Interviewer: The binder, a nanobody, covers a mostly helical, largely hydrophobic surface on a DUF4158 domain-containing protein from Alphaproteobacteria.

The target sequence is: MTELIPEEIETLRMVAGQVPRRTGVVQMICLMQLTAFGFCTPEEPPRLTPLGVEQLEASTGTVDFLSRRQS

The starting binder is: EVQLVESGGGLVQPGRSLTLSCAASGFISRFTIMGWYRQAPGKQRELVAAILATITSYIDSVRGRFTISRDNAKNSIYLQMNSLRPEDTALYYCARLFLRSVLQGKPGYWGQGTQVTVSS

How do they meet?

Designer: These structures and binding effects, however believable, are computed rather than measured. Numbering runs sequentially along each chain, without an antibody scheme. The binder's CDR2 covers target Met32 and its neighbours, while CDR1 and CDR3 meet at target Ile29. Each design is compared with the baseline, the best so far.

Interviewer: Before I put L52Q with Y58L on the order sheet, does the pair hurt binding?

Designer: Yes, predicted binding suffers. Binder Leu52 rests against target Met32 and Gln33, while binder Tyr58 grazes target Met28. The new design has no reliable pose, and neither mutation can be blamed alone.

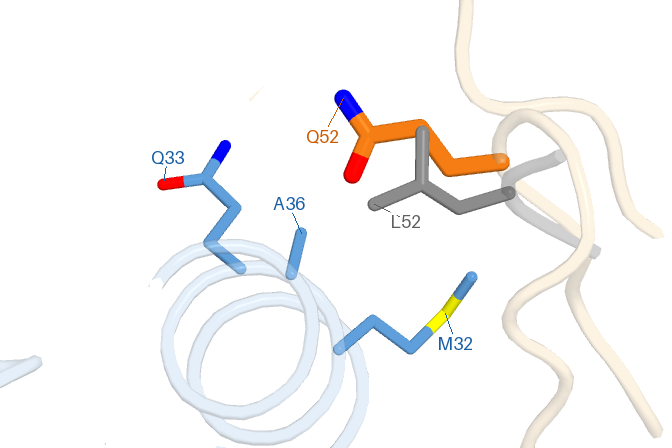
L52Q beside target Met32, Gln33 and Ala36, with the old side chain gray, the new one orange and target residues blue. Only one of the repeated predictions is pictured each time, with dashes for its possible hydrogen bonds; the text counts only contacts that most of the models share.

Interviewer: Would ordering F98D give me a better binder?

Designer: No, an equivalent one is predicted. Neither phenylalanine nor aspartate at this CDR3 position keeps contact with the target, which may explain the tolerance. The baseline stays.

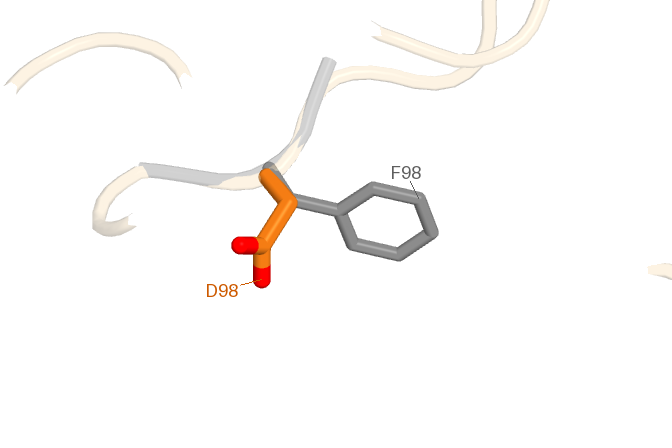
F98D, with no target residue near enough to draw.

Interviewer: What would you expect from S57I?

Designer: Expect weaker binding, likely. Ser57 in CDR2 lies against target Met28 and Met32. With isoleucine the binder cannot be placed confidently, so a poor fit for the branched side chain is only a guess.

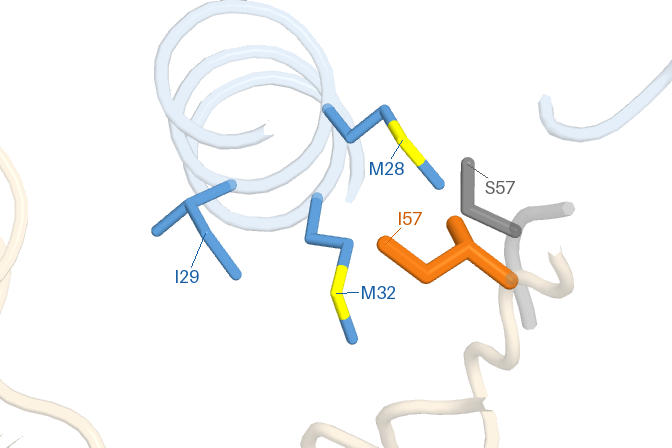
S57I beside target Met28, Ile29 and Met32.

Interviewer: Should I51L be avoided?

Designer: Not necessarily; it is predicted to be neutral. Either isomer at this CDR2 position only brushes target Met32. The starting design remains the baseline.

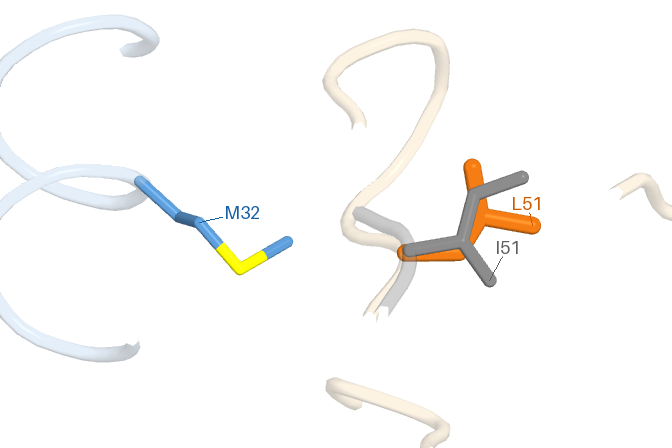
I51L beside target Met32.

Interviewer: Does V102I make this a better or a worse binder?

Designer: A better binder, as modelled, and the new baseline. Val102 in CDR3 sits against target Val25 and Ile29, whereas the larger isoleucine lightly touches those two and Val26. Binder Ser57 also loses its packing against target Met28, so the contacts don't explain the gain.

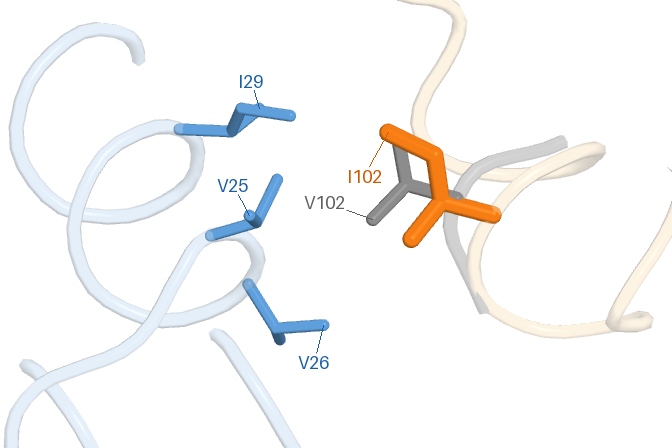
V102I beside target Val25, Val26 and Ile29.

Interviewer: Can I order I59G with L99E without worrying about losing binding?

Designer: No, predicted binding drops sharply. Ile59 in CDR2 skims target Met28, and Leu99 in CDR3 leans on target Ile29. No dependable pose emerges afterwards. A charge beside that hydrophobic surface could be costly, or glycine could loosen the backbone.

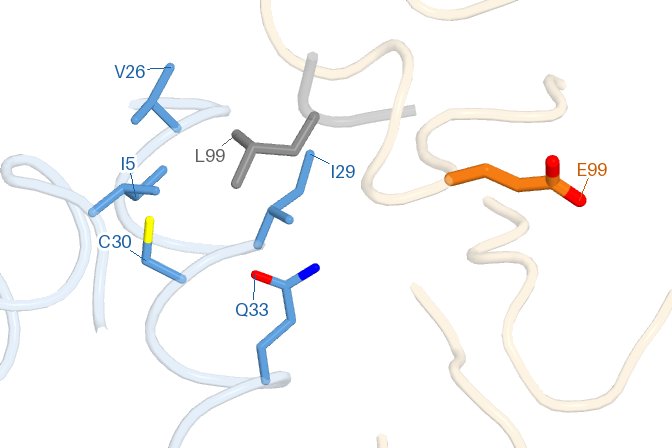
L99E, laid onto the earlier design's pose, with target Ile5, Val26, Ile29, Cys30 and Gln33.

Interviewer: Before I order I33M, does it hurt binding?

Designer: Yes, computed binding suffers. Ile33 in CDR1 contacts target Ile29. Methionine keeps that contact and reaches target Met32, while binder Ser57 regains target Met28. The added contacts don't account for the loss, though immobilizing a flexible methionine may carry a cost.

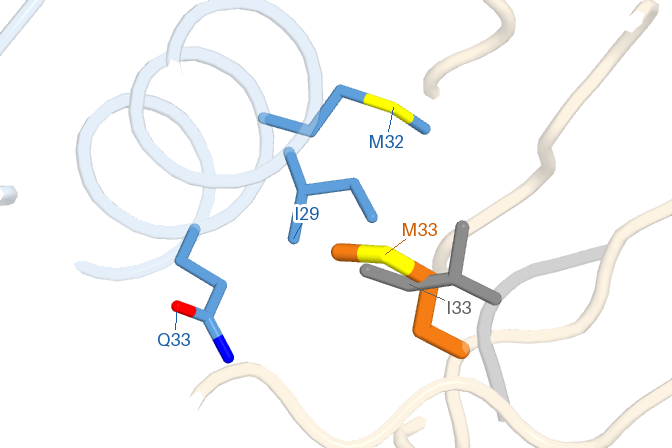
I33M beside target Ile29, Met32 and Gln33.

Interviewer: Would I51L give me a better binder now that V102I is present?

Designer: No, the prediction is again an equivalent binder. Both side chains make only glancing contact with target Met32, and the baseline keeps Ile51.

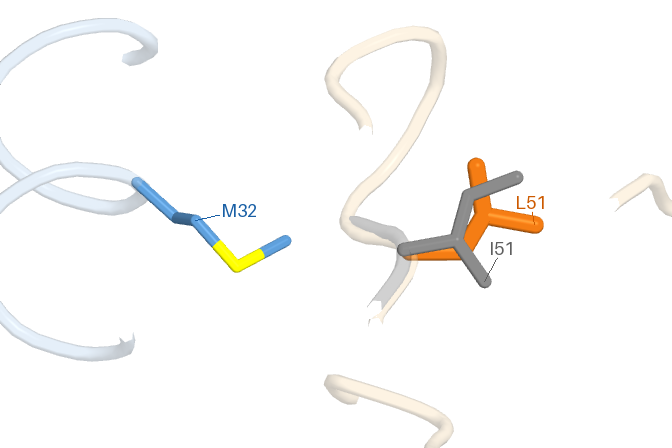
I51L near target Met32.

Interviewer: What would you expect if A50S were applied?

Designer: Expect much weaker binding, probably. Alanine and serine at this CDR2 position both sit against target Met32. Since the contact survives, the likely trouble is burying a polar hydroxyl against a nonpolar side chain.

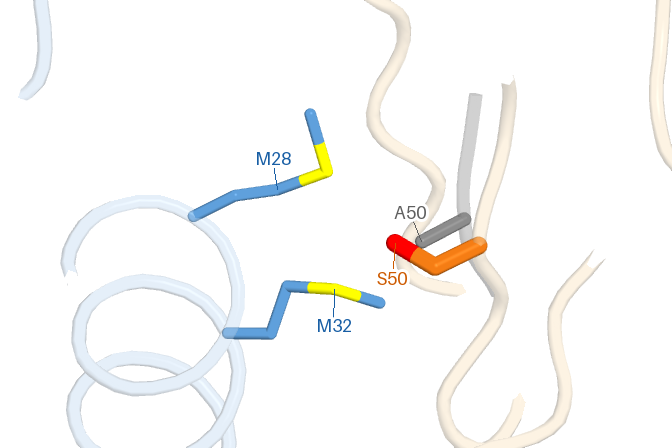
A50S beside target Met28 and Met32.

Interviewer: Should S57W be avoided?

Designer: Yes, predicted binding drops. In the baseline, binder Ser57 rests on target Met32, and tryptophan reaches target Met28 as well. The large ring may fit awkwardly despite touching more of the helix.

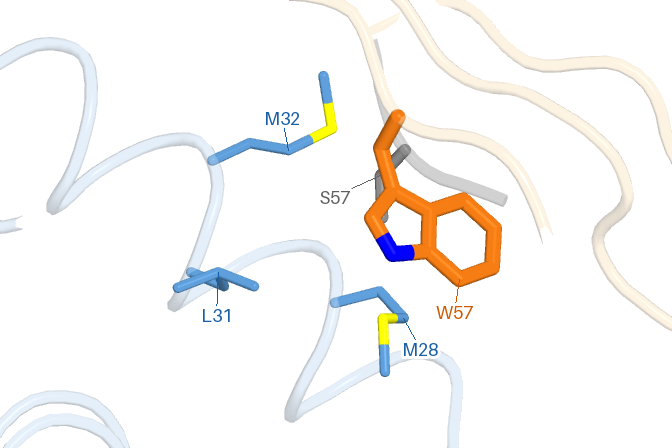
S57W beside target Met28, Leu31 and Met32.

Interviewer: Does L97F turn this into a better or a worse binder?

Designer: A far worse binder, by prediction. Leu97 in CDR3 nestles against target Ile29, while phenylalanine holds no lasting target contact. Both are hydrophobic, so shape seems to matter: a flat, rigid ring may not fit where leucine does.

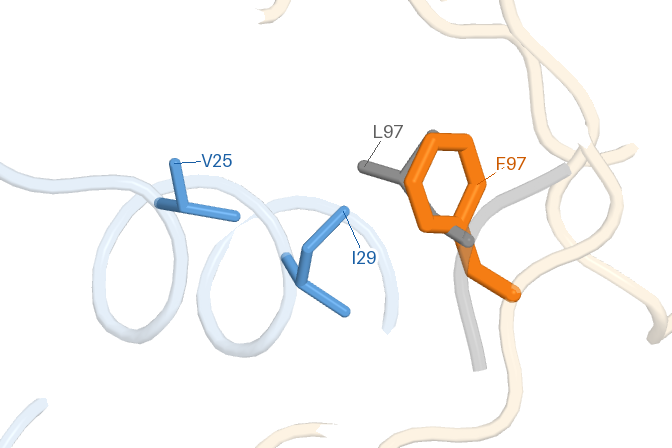
L97F beside target Val25 and Ile29.

Interviewer: Can I order L52F without losing binding?

Designer: No, binding is expected to fall steeply. Binder Leu52 covers target Met32 and Gln33. Phenylalanine adds target Ala36, and binder Ser57 regains target Met28. The contacts leave the loss unexplained, although the ring might strain the fit of CDR2.

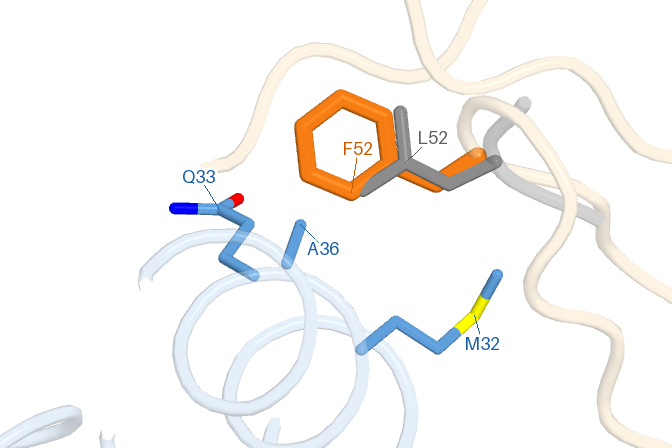
L52F beside target Met32, Gln33 and Ala36.

Interviewer: Before I55V with Y58L goes on the order sheet, does it hurt binding?

Designer: Yes, modelled binding suffers. In CDR2, Val55 keeps the contacts of Ile55 with target Met32, Thr35 and Ala36, and Leu58 grazes target Met28 as tyrosine does. Binder Ser57 also picks up that methionine. Smaller side chains may fill the space less well, but the two effects cannot be separated.

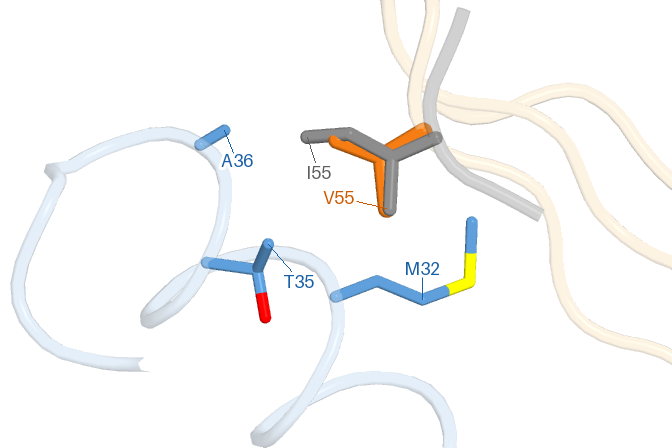
I55V beside target Met32, Thr35 and Ala36.

Interviewer: Would ordering A50Y give me a better binder?

Designer: No, a much worse one is predicted. Binder Ala50 meets target Met32 with just a methyl group, and the tyrosine design has no trustworthy pose. Together with A50S, this suggests a tight, nonpolar space.

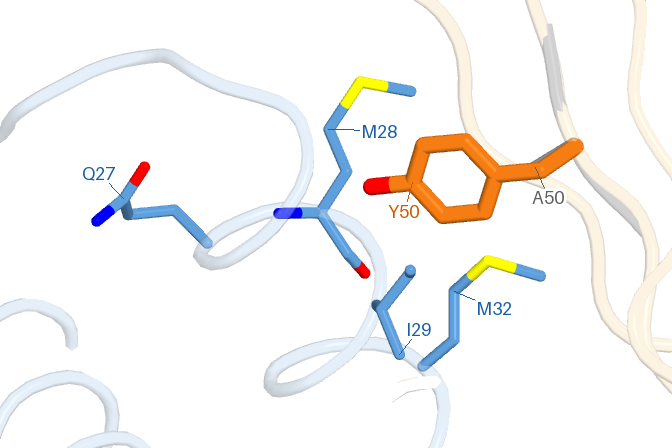
A50Y, laid onto the earlier design's pose, with target Gln27, Met28, Ile29 and Met32.

Interviewer: What would you expect from Y58R with I59P?

Designer: Expect weaker binding, likely. Both CDR2 positions touch target Met28 only lightly, before and after, so contacts offer little explanation. Proline's backbone constraint or the loss of tyrosine could contribute. The baseline still carries only V102I.

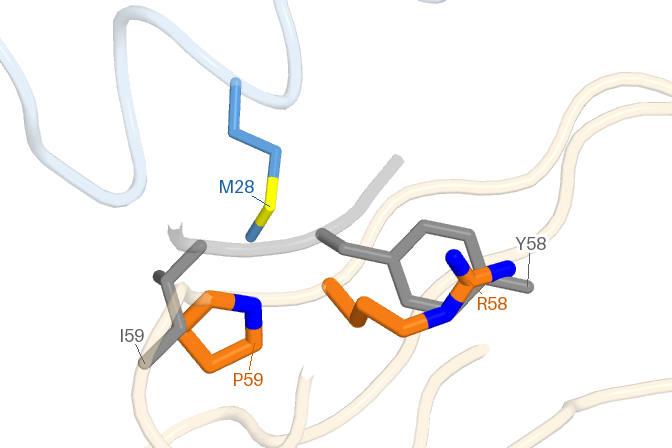
I59P and Y58R beside target Met28.

Interviewer: Should A53R with S57N be avoided?

Designer: No, the pair boosts predicted binding and joins the baseline. In CDR2, Arg53 brushes target Ala36, where alanine has no steady contact. Asn57 keeps serine's contact with target Met32, lies against target Met28 and hydrogen-bonds to its backbone. Binder Ile59 also settles against that residue. The hydrogen bond is an appealing explanation, but neither mutation is assessed alone.

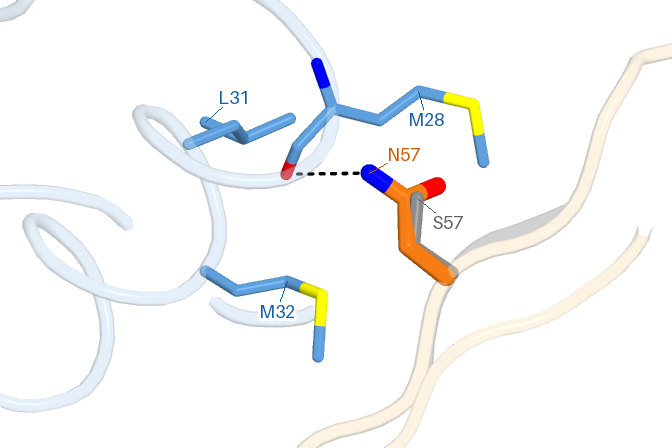
S57N beside target Met28, Leu31 and Met32.

Interviewer: Does F31D make a better or a worse binder?

Designer: A better binder is predicted, so this becomes the baseline. Neither Phe31 nor Asp31 in CDR1 holds a target contact, so direct contacts cannot explain it. Loop shape or overall charge might play a part.

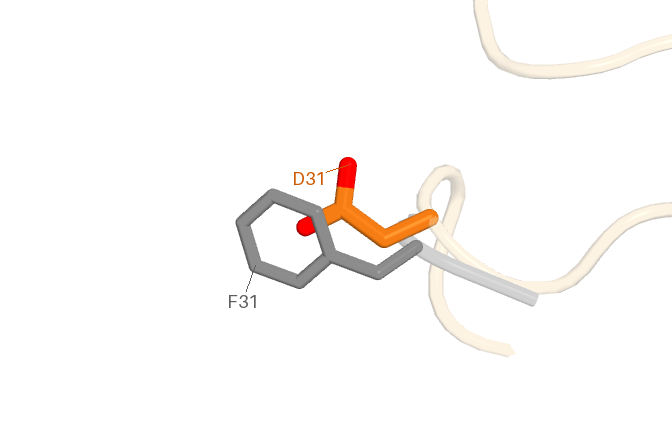
F31D, with no target residue near enough to draw.

Interviewer: Can I order I55Y with L99T without worrying about binding?

Designer: No, predicted binding drops heavily. Compared with isoleucine, binder Tyr55 keeps target Thr35 and Ala36 but trades Met32 for Pro42. Binder Leu99 presses against target Val26 and Ile29, whereas threonine only skims target Ile5, Glu8 and Ile29. The binder also loses the Asn57 hydrogen bond, and the packing of Ile59 on target Met28 and Arg63 on target Glu44. The pair seems to unsettle the wider interface.

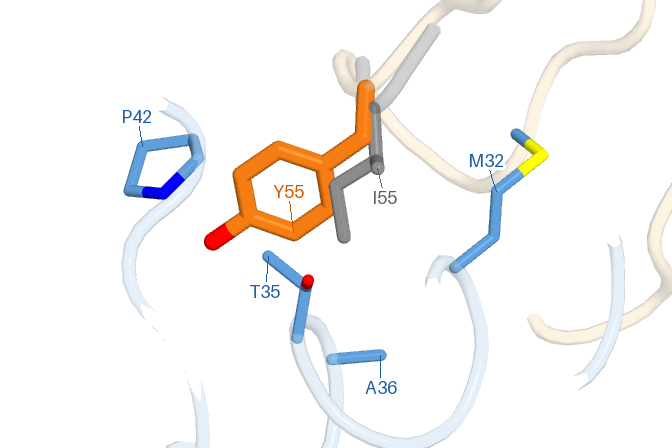
I55Y beside target Met32, Thr35, Ala36 and Pro42.

Interviewer: Which design is best overall?

Designer: The one carrying F31D, A53R, S57N and V102I. It is predicted to bind far better than the start, with moderate confidence in its modelled interface.

Its sequence is: EVQLVESGGGLVQPGRSLTLSCAASGFISRDTIMGWYRQAPGKQRELVAAILRTITNYIDSVRGRFTISRDNAKNSIYLQMNSLRPEDTALYYCARLFLRSILQGKPGYWGQGTQVTVSS

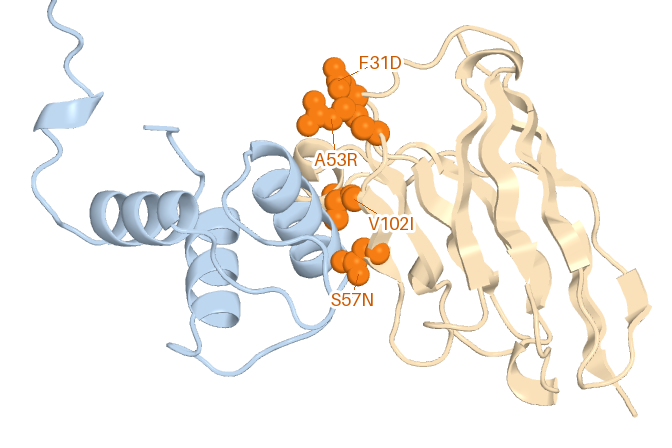
The whole final complex, with the target pale blue, the binder pale orange and side chains that differ from the start as orange spheres.

Interviewer: What does this target want from a binder?

Designer: The predictions favor closely fitted aliphatic side chains along its helix. Binder Ala50, Leu52 and Ile55 surround target Met32, and binder Ile33, Leu97 and Leu99 cover target Ile29. Binder Leu47, Ile59, Ile102 and Leu103 extend that cover over target Val25, Val26 and Met28. At the edge, binder Arg63 forms a salt bridge with target Glu44, though binder Asp60 puts a like charge nearby.

On the binder, the predictions also favor isoleucine over valine at 102, aspartate at 31, and Arg53 together with a hydrogen-bonding Asn57. They argue against polarity or bulk at 50, phenylalanine at 52 or 97, methionine at 33, and isoleucine or tryptophan at 57. The case for keeping Ile55, Tyr58, Ile59 and Leu99 rests on paired mutations only. Overall, they favor a side chain that fits over one that simply reaches more of the target.